Client: The target is a RusA family crossover junction endodeoxyribonuclease from Bacteroidota: MLTETIYGVIPSKSNSYTVGRVNGHPCIVKSNEMKRYERSFIKQCTIYKNRNISTPFRLIVDVYYPDSTHDLDNSLKGLLDNLQYCGAISNDNLCVEIVARRHYDRYEPRVQFCIEELNEQKQLFY

The starting antibody Fv is: VH: QVQLVESGPGLVQPSQSLSITCTVSGFSLDYHSVHWVRQSPGKGLEWLGVINFEGGTEYNAAFISRLSITKDNSKSQVFFKMNSLQPNDTAVYYCDRMGFGPDKETYWGQGTLVTVSA VL: DVLMTQSPLSLPVSLGDQASISCRSSQTVLDPDGTYYLEWYLQKPGQSPKLLIYKASNRAYGVPDRFSGSGSGTDFTLKISRVEAEDLGVYYCFQPLYEPLTFGGGTKLEIK

Predicted structure:
């Protein structure tokens, strides 16, 4: 199972969206911080990009924050959104398990992850 | 394929400034911090400072009054400048990339010798 | 500043000997995730330092299993179970947790 590394500080849930305008109407849109991270993510992602995983899957992730002001759970939504954006997964609702750990690295903040597809269990008997 | 290469003047006169360029390849300065360390026979290895991936700097307090680290991400270069050199600043100067964690990778340049004439 | 004190300063050995190098920090190097940020480097003559051990006990990629790191609190040890000629040089402990980042004074492993 291969591990992908994406350098940079993953935006929090609260910093990923803002109020904008589409055709003159207010709506929720991606923040500039999230747009920048997405462009970087797709450039760095090579192993899982365009895999279009359409089976139930487990996400195993280690997040390296530059300081203690970041909450792990606030970053997980952003990661799944980017996995869908870069074509690694077809839909985040297929994620049946997340195994996540928080780390600190002041000098090289990053996300490391692998995606384990869960095989359908062959049912032989009832 | 990650490489860091220091380029410096070799010889510096007392009280003059030292400028060293660290040229990096195999990684982007947009996402990695670069540290500066020197090594002298009398003082061993000394951490001098860092320029982080966002361009912020932190300096060893012993050097902060005379040290400046800058970079140009588009040229893959980090610039080290230290003022008011004295003979005891004679050392090998390194730039390096450090990470902390289970996947730790640490890369050092070959170093450049800087001699401050007595 | 976190002072890193190594002993011995010089360690003469015969090839095949076991070797043990000590490092003491002036304060703990434990970070909030519960791990000790203590590293060991080897510098061979004419070379830059190369990482051997990170987080007190983990070998870096390509480091032979004859190298082992241990310790906790402020006391840390590097052991070499059977010294080979390629192991000769100066060993440094290093703490990357608190700025300024600080190195030990070095231990020279040399043939007696």

Where does it sit?

Consultant: Mainly on the target's stretch from Arg102 to Gln112, with further contacts around Tyr7 and helical Gln44. Antibody residues carry HC or LC for heavy or light chain, numbered sequentially along each; unprefixed residues are the target's. All structures and binding outcomes here are computed, with no experiment behind them.

Client: Does HC Tyr31→Phe/HC Asn52→Tyr/LC Asp33→Phe make the binder stick better?

Consultant: Yes, predicted binding improves, and this becomes the working design. HC Phe31 gives up a hydrogen bond to Ser40 but still lies against Tyr7 and Gln44. HC Tyr52 reaches Arg106 and Tyr107, where asparagine had no steady contact. LC Asp33 only grazed His103, whereas phenylalanine covers Arg102, His103 and Tyr104. The added aromatic packing probably helps, though no single substitution can take the credit.

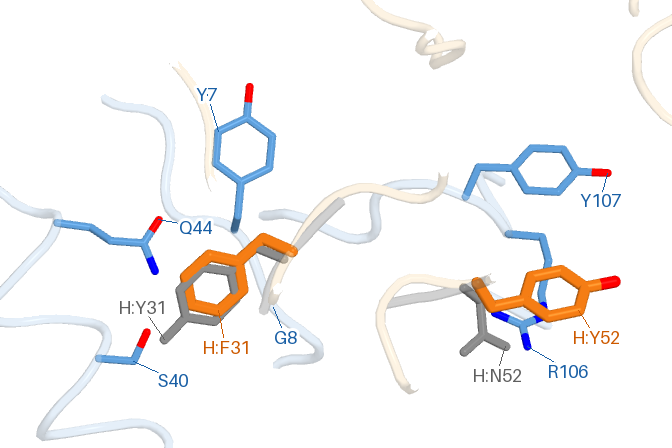
HC Tyr31→Phe/HC Asn52→Tyr near Tyr7, Gln44, Arg106 and Tyr107, with old side chains gray, new ones orange and target residues blue. The close-ups each come from a single predicted structure, whose polar contacts are dashed; some don't hold up in repeat predictions, and the text doesn't count them.

Client: What does HC Phe53→Trp/HC Gly101→Gln do to the strength of the complex?

Consultant: Nothing notable in the prediction, so neither is kept. In CDR-H2, tryptophan retains the contact with Pro109 and adds Val9, without evident benefit. In CDR-H3, glutamine stays as peripheral as glycine, just brushing Arg110 and Gln112.

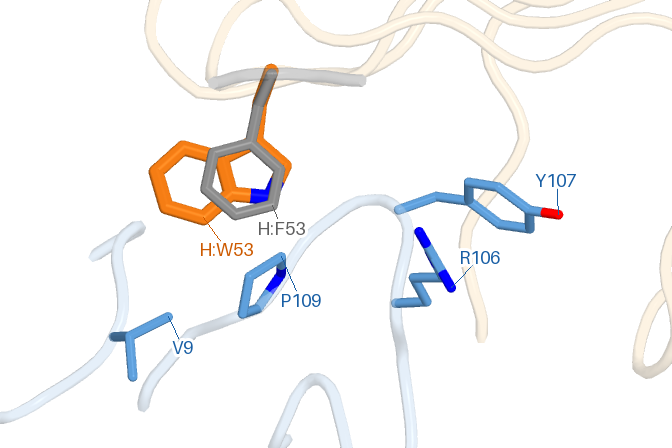
HC Phe53→Trp beside Val9 and Pro109.

Client: What's the binding outcome of HC Gly101→Asp?

Consultant: No meaningful shift is predicted, and glycine stays. An acid could pair with Arg110, but this aspartate only skims it and forms no salt bridge.

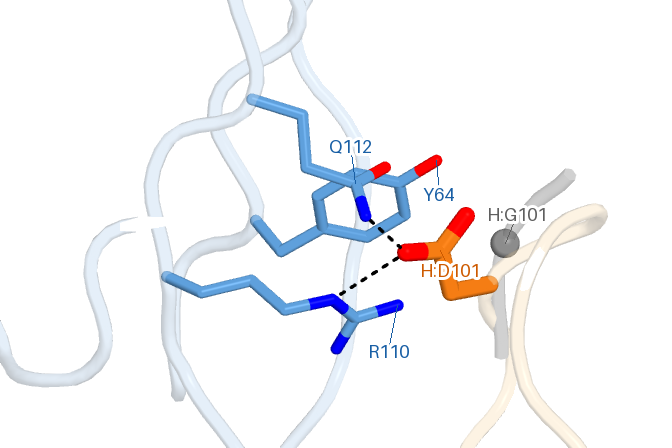
HC Gly101→Asp with Tyr64, Arg110 and Gln112.

Client: Does HC His35→Ala/HC Met98→Tyr/HC Gly101→Ser tighten binding?

Consultant: No, predicted binding is far worse, with no reliable placement on the target. HC His35 rested against Tyr107, and alanine would probably leave a gap. Tyrosine may also crowd Tyr107 and Glu108, which HC Met98 only grazed. Since HC position 101 tolerates larger residues, serine is the least likely culprit.

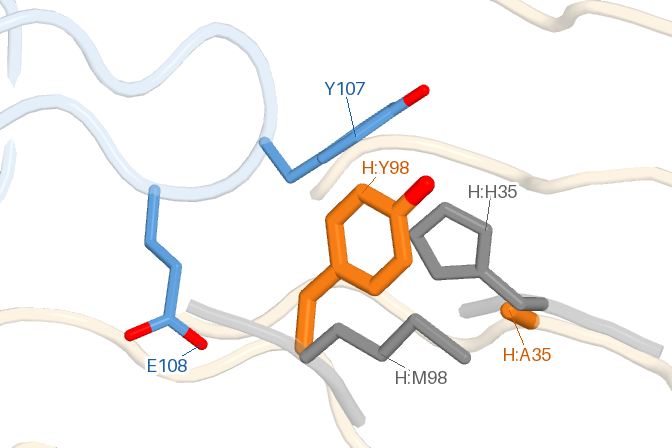
HC Met98→Tyr/HC His35→Ala overlaid on the earlier pose, near Tyr107 and Glu108.

Client: How does HC Phe53→His/HC Asp103→Gly/LC Phe33→Leu affect the complex?

Consultant: It is predicted to weaken it. Histidine still meets Pro109, but HC Gly103 loses the aspartate's hydrogen bond to Gln112. LC Leu33 makes only glancing contact with Arg102 and His103 and misses Tyr104, all of which the ring covered. Either loss could matter.

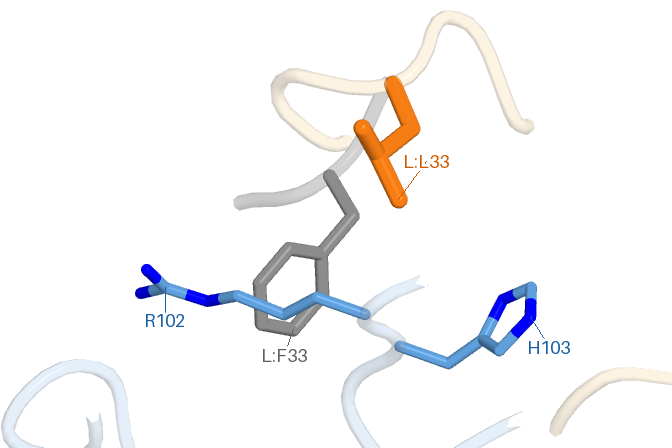
LC Phe33→Leu near Arg102 and His103, with the old binder overlaid on the new pose.

Client: What's the outcome of HC Gly99→Asp/HC Phe100→Val?

Consultant: A large predicted reduction, with no convincing bound arrangement. HC Gly99 lay close to Asp105 and Glu108, so an aspartate there may be repelled, or may strain the loop. HC Phe100 leaned on Asp105 and made backbone hydrogen bonds to it and Arg110, but the two effects cannot be separated.

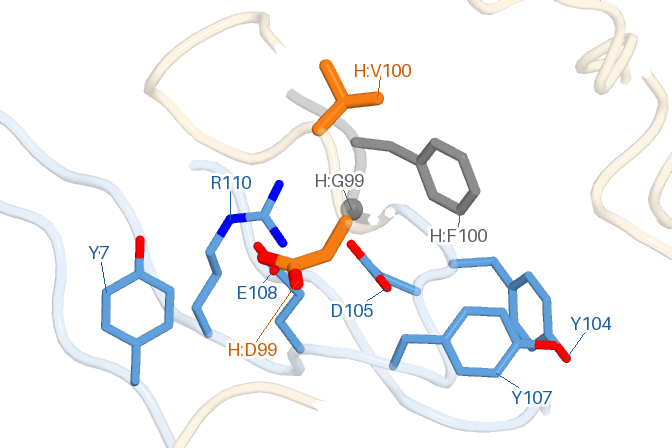
HC Phe100→Val/HC Gly99→Asp overlaid on the earlier pose, near Asp105, Glu108 and Arg110.

Client: Does HC Phe100→Leu make it stick better?

Consultant: Yes, modelled binding improves, and leucine joins the working design. It keeps the backbone hydrogen bond to Arg110 and loses the Asp105 contacts, while HC Pro102 now settles against Thr5. The loop may sit more comfortably, though the contacts do not fully explain the gain.

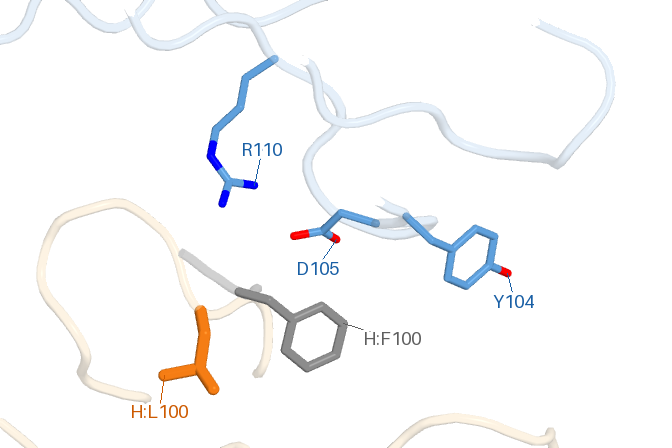
HC Phe100→Leu with Tyr104, Asp105 and Arg110.

Client: What does HC Tyr52→Gly/LC Tyr37→Lys do to binding strength?

Consultant: It weakens it greatly in the prediction, leaving no dependable pose. Glycine removes the ring that lay against Arg106 and Tyr107. LC Tyr37 hydrogen-bonded to the backbone of Tyr104, and lysine would put a charge beside that aromatic residue. Either could be responsible.

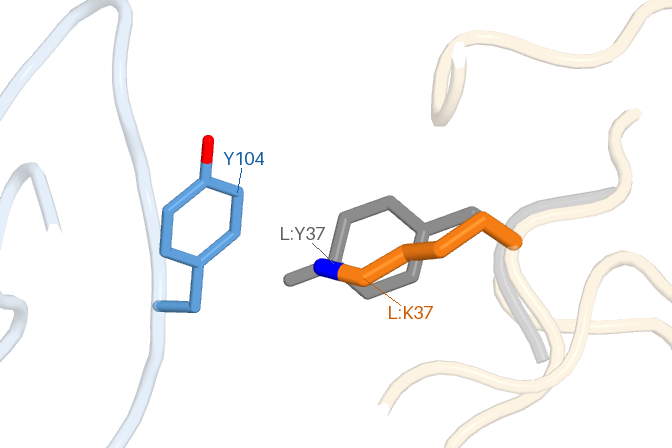
LC Tyr37→Lys overlaid on the earlier pose, beside Tyr104.

Client: And the outcome of HC Phe53→Met/HC Leu100→Asn/LC Leu101→Val?

Consultant: A predicted reduction. Methionine keeps Pro109 and adds Gly8, and asparagine regains the Asp105 contacts, but HC Pro102 leaves Thr5. In CDR-L3, the shorter valine scarcely reaches Tyr107, which leucine packed against. Looser packing there is a plausible cause, though it is not isolated.

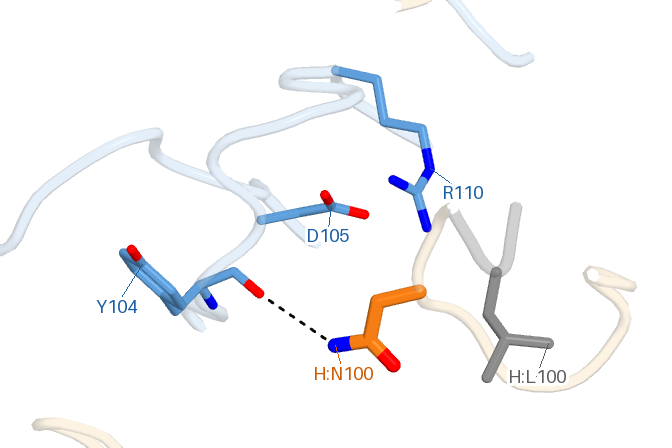
HC Leu100→Asn with Tyr104, Asp105 and Arg110.

Client: Does HC His32→Val/HC Ser33→Leu/HC Gly101→Glu improve the grip?

Consultant: No, predicted binding is much worse, and no trustworthy pose emerges. HC His32 touched Tyr7 and hydrogen-bonded to Glu108, a bond valine's side chain cannot make. HC Ser33 fitted closely against Tyr107 and hydrogen-bonded to its backbone, so leucine may be too bulky. Those CDR-H1 changes look more suspect than the peripheral glutamate.

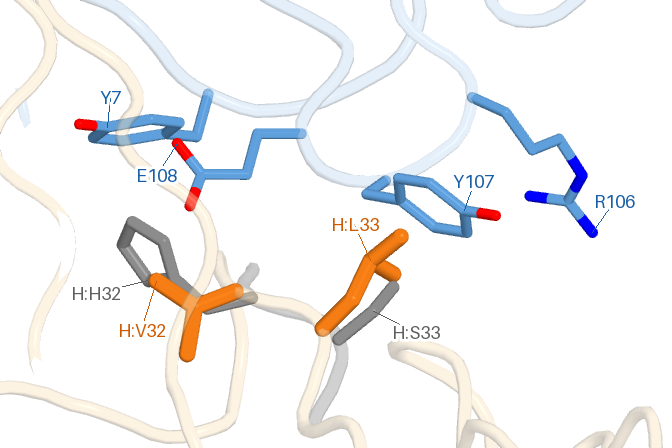
HC Ser33→Leu/HC His32→Val overlaid on the earlier pose, near Tyr7, Tyr107 and Glu108.

Client: What does LC Phe33→Gln do to the complex?

Consultant: It is predicted to weaken it severely, with no credible docking left. As a lone substitution, it shows how much the model depends on this CDR-L1 position. A flexible, polar amide apparently cannot replace a flat ring spanning Arg102, His103 and Tyr104.

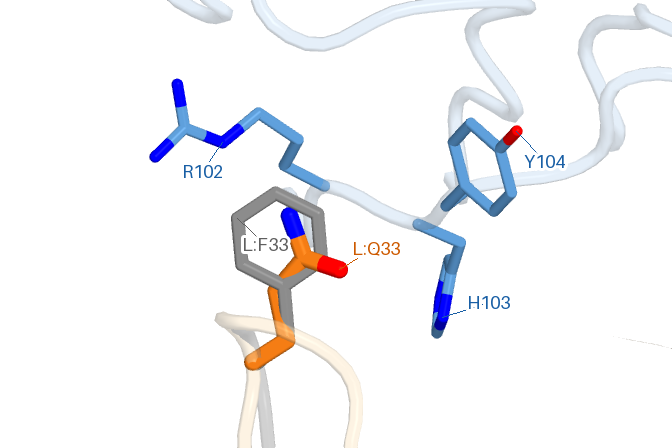
LC Phe33→Gln overlaid on the earlier pose, near Arg102, His103 and Tyr104.

Client: What's the binding outcome of HC Ser33→Pro/LC Phe33→Leu?

Consultant: A steep predicted reduction, again without a reliable pose. Proline lacks both the hydroxyl and the backbone NH that serine can offer Tyr107. The earlier design with LC Leu33 was weaker but still docked, which suggests proline adds damage to the loss of the ring.

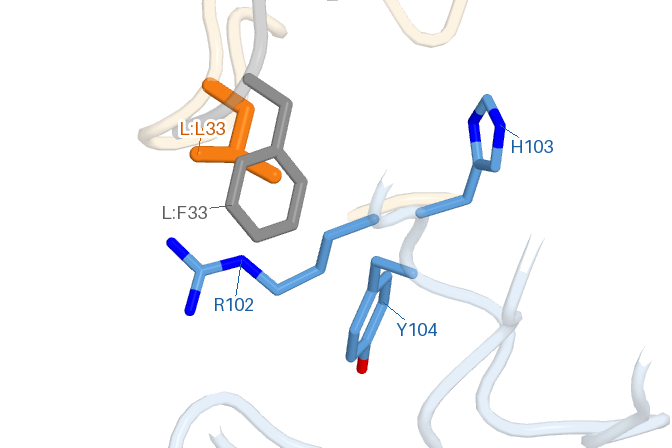
LC Phe33→Leu overlaid on the earlier pose, near Arg102, His103 and Tyr104.

Client: Does HC Phe53→Tyr/LC Tyr37→Leu make the binder stick better?

Consultant: Yes, predicted binding improves, and both enter the working design. HC Tyr53 rests on Pro109 as phenylalanine did. LC Leu37 trades a hydrogen bond to the Tyr104 backbone for packing against that residue. LC Pro32 also reaches Tyr104 and LC Phe33 gains Tyr65, while HC Leu100 loses its bond to Arg110. A snugger CDR-L1 may explain the gain, though neither substitution appears alone.

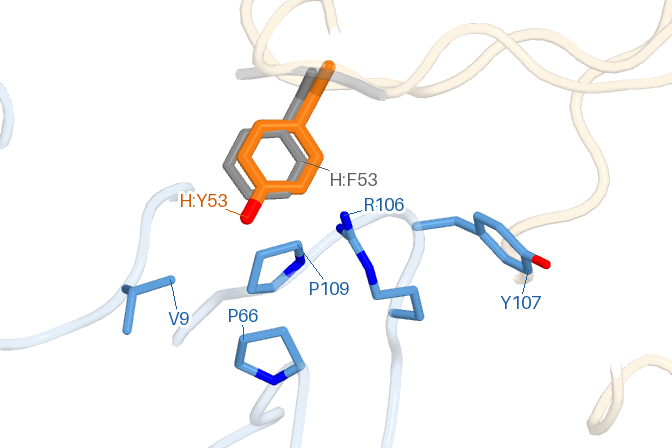
HC Phe53→Tyr with Val9, Tyr107 and Pro109.

Client: What does LC Leu101→Phe do to binding strength?

Consultant: It sharply weakens the modelled complex. Phenylalanine still contacts Tyr107, and LC Pro96 gains a backbone hydrogen bond to it. However, Tyr107 loses its backbone-to-backbone bond with HC Ser33, its packing with HC Val50 and its hydrogen bond with LC Glu99. The larger ring seems to dislodge it from its seat between the chains.

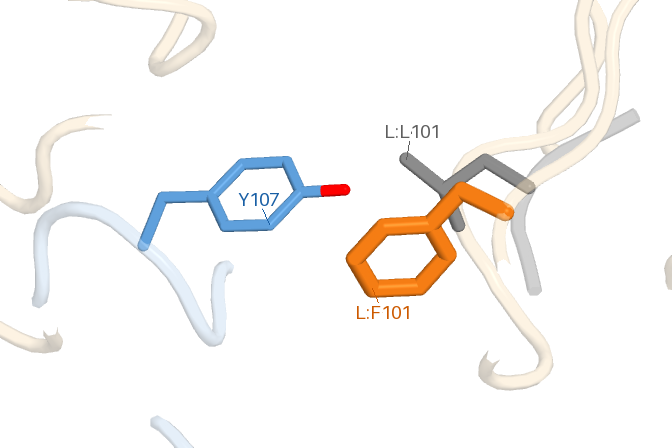
LC Leu101→Phe beside Tyr107.

Client: What's the outcome of HC Thr57→Pro/HC Met98→Leu/HC Leu100→Ser?

Consultant: No meaningful predicted shift, so the working design stands. HC positions 57 and 98 have no steady target contact before or after, and position 100 remains marginal. HC Asp103 gains a salt bridge to Arg110 and a hydrogen bond to Gln112, and LC Lys55 bonds to His103, without net benefit.

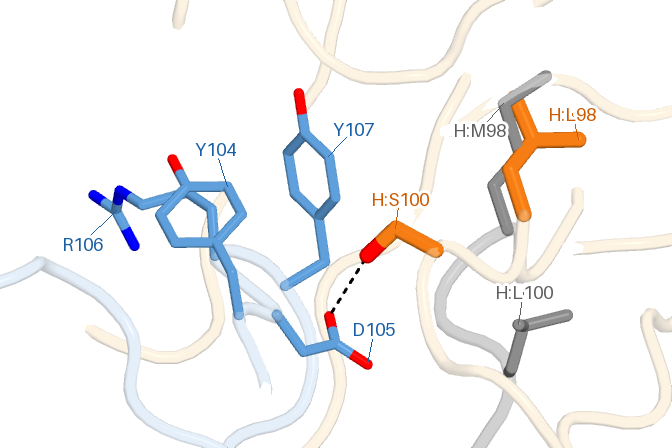
HC Leu100→Ser/HC Met98→Leu near Tyr104, Asp105 and Tyr107, with the old binder overlaid on the new pose.

Client: Does HC Leu100→Ile tighten binding?

Consultant: No, predicted binding stays roughly where it was, and leucine remains. Where leucine only brushed Glu108, isoleucine restores the hydrogen bond to Arg110 through its backbone, but that bond appears to matter little here.

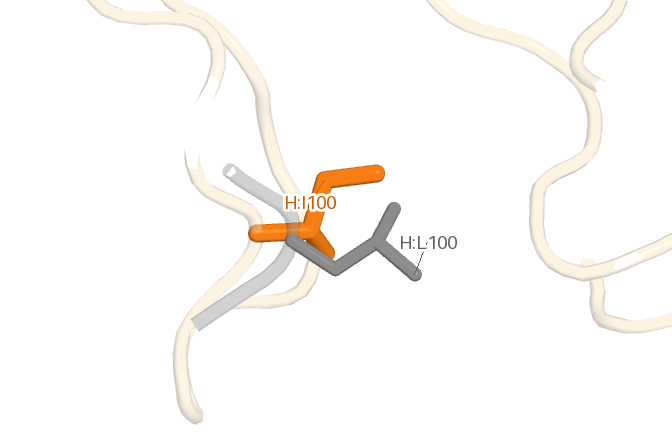
Close-up of HC Leu100→Ile, with no target residue near enough to draw.

Client: Which design comes out best?

Consultant: The one carrying HC Tyr31→Phe/HC Asn52→Tyr/HC Phe53→Tyr/HC Phe100→Leu/LC Asp33→Phe/LC Tyr37→Leu. It has a confidently modelled interface and is predicted to bind far better than the start.

Its sequence is: VH: QVQLVESGPGLVQPSQSLSITCTVSGFSLDFHSVHWVRQSPGKGLEWLGVIYYEGGTEYNAAFISRLSITKDNSKSQVFFKMNSLQPNDTAVYYCDRMGLGPDKETYWGQGTLVTVSA VL: DVLMTQSPLSLPVSLGDQASISCRSSQTVLDPFGTYLLEWYLQKPGQSPKLLIYKASNRAYGVPDRFSGSGSGTDFTLKISRVEAEDLGVYYCFQPLYEPLTFGGGTKLEIK

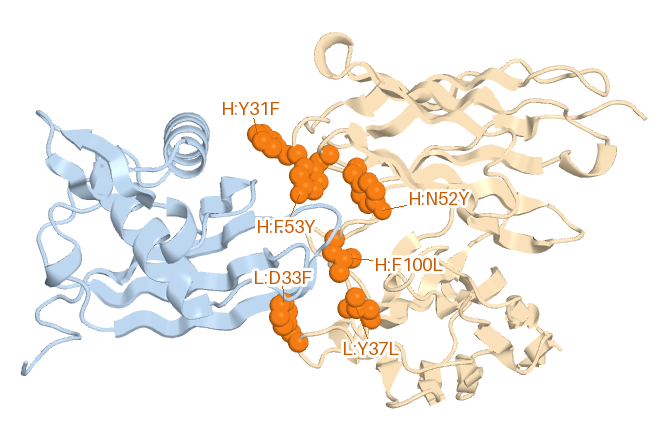
The whole final complex, with the target pale blue, the binder pale orange and side chains that differ from the start as orange spheres.

Client: So what does this target want from a binder?

Consultant: The predictions favor a closely fitted pocket for Tyr107: small, hydrogen-bonding HC Ser33, with HC His35, HC Val50, aromatic HC Tyr52, LC Glu99 and medium-sized LC Leu101 around it. Its charged neighbors take polar partners, with HC His32 and HC Arg97 at Glu108 and HC Glu54 at Arg106.

They also favor nonpolar cover around Tyr104, with a ring at LC position 33 and leucine at LC 37. Rings at HC 31 and HC 53 suit Tyr7 and Pro109 respectively. HC 100 and 101 are more forgiving, and extra polar contacts toward Arg110 bring no clear gain.

The clearest things to avoid are losing the LC Phe33 ring and crowding Tyr107 from LC 101. On evidence from combined substitutions only, the predictions also disfavor disturbing HC Ser33, trimming the side chains around Tyr107, and placing an acid at HC 99.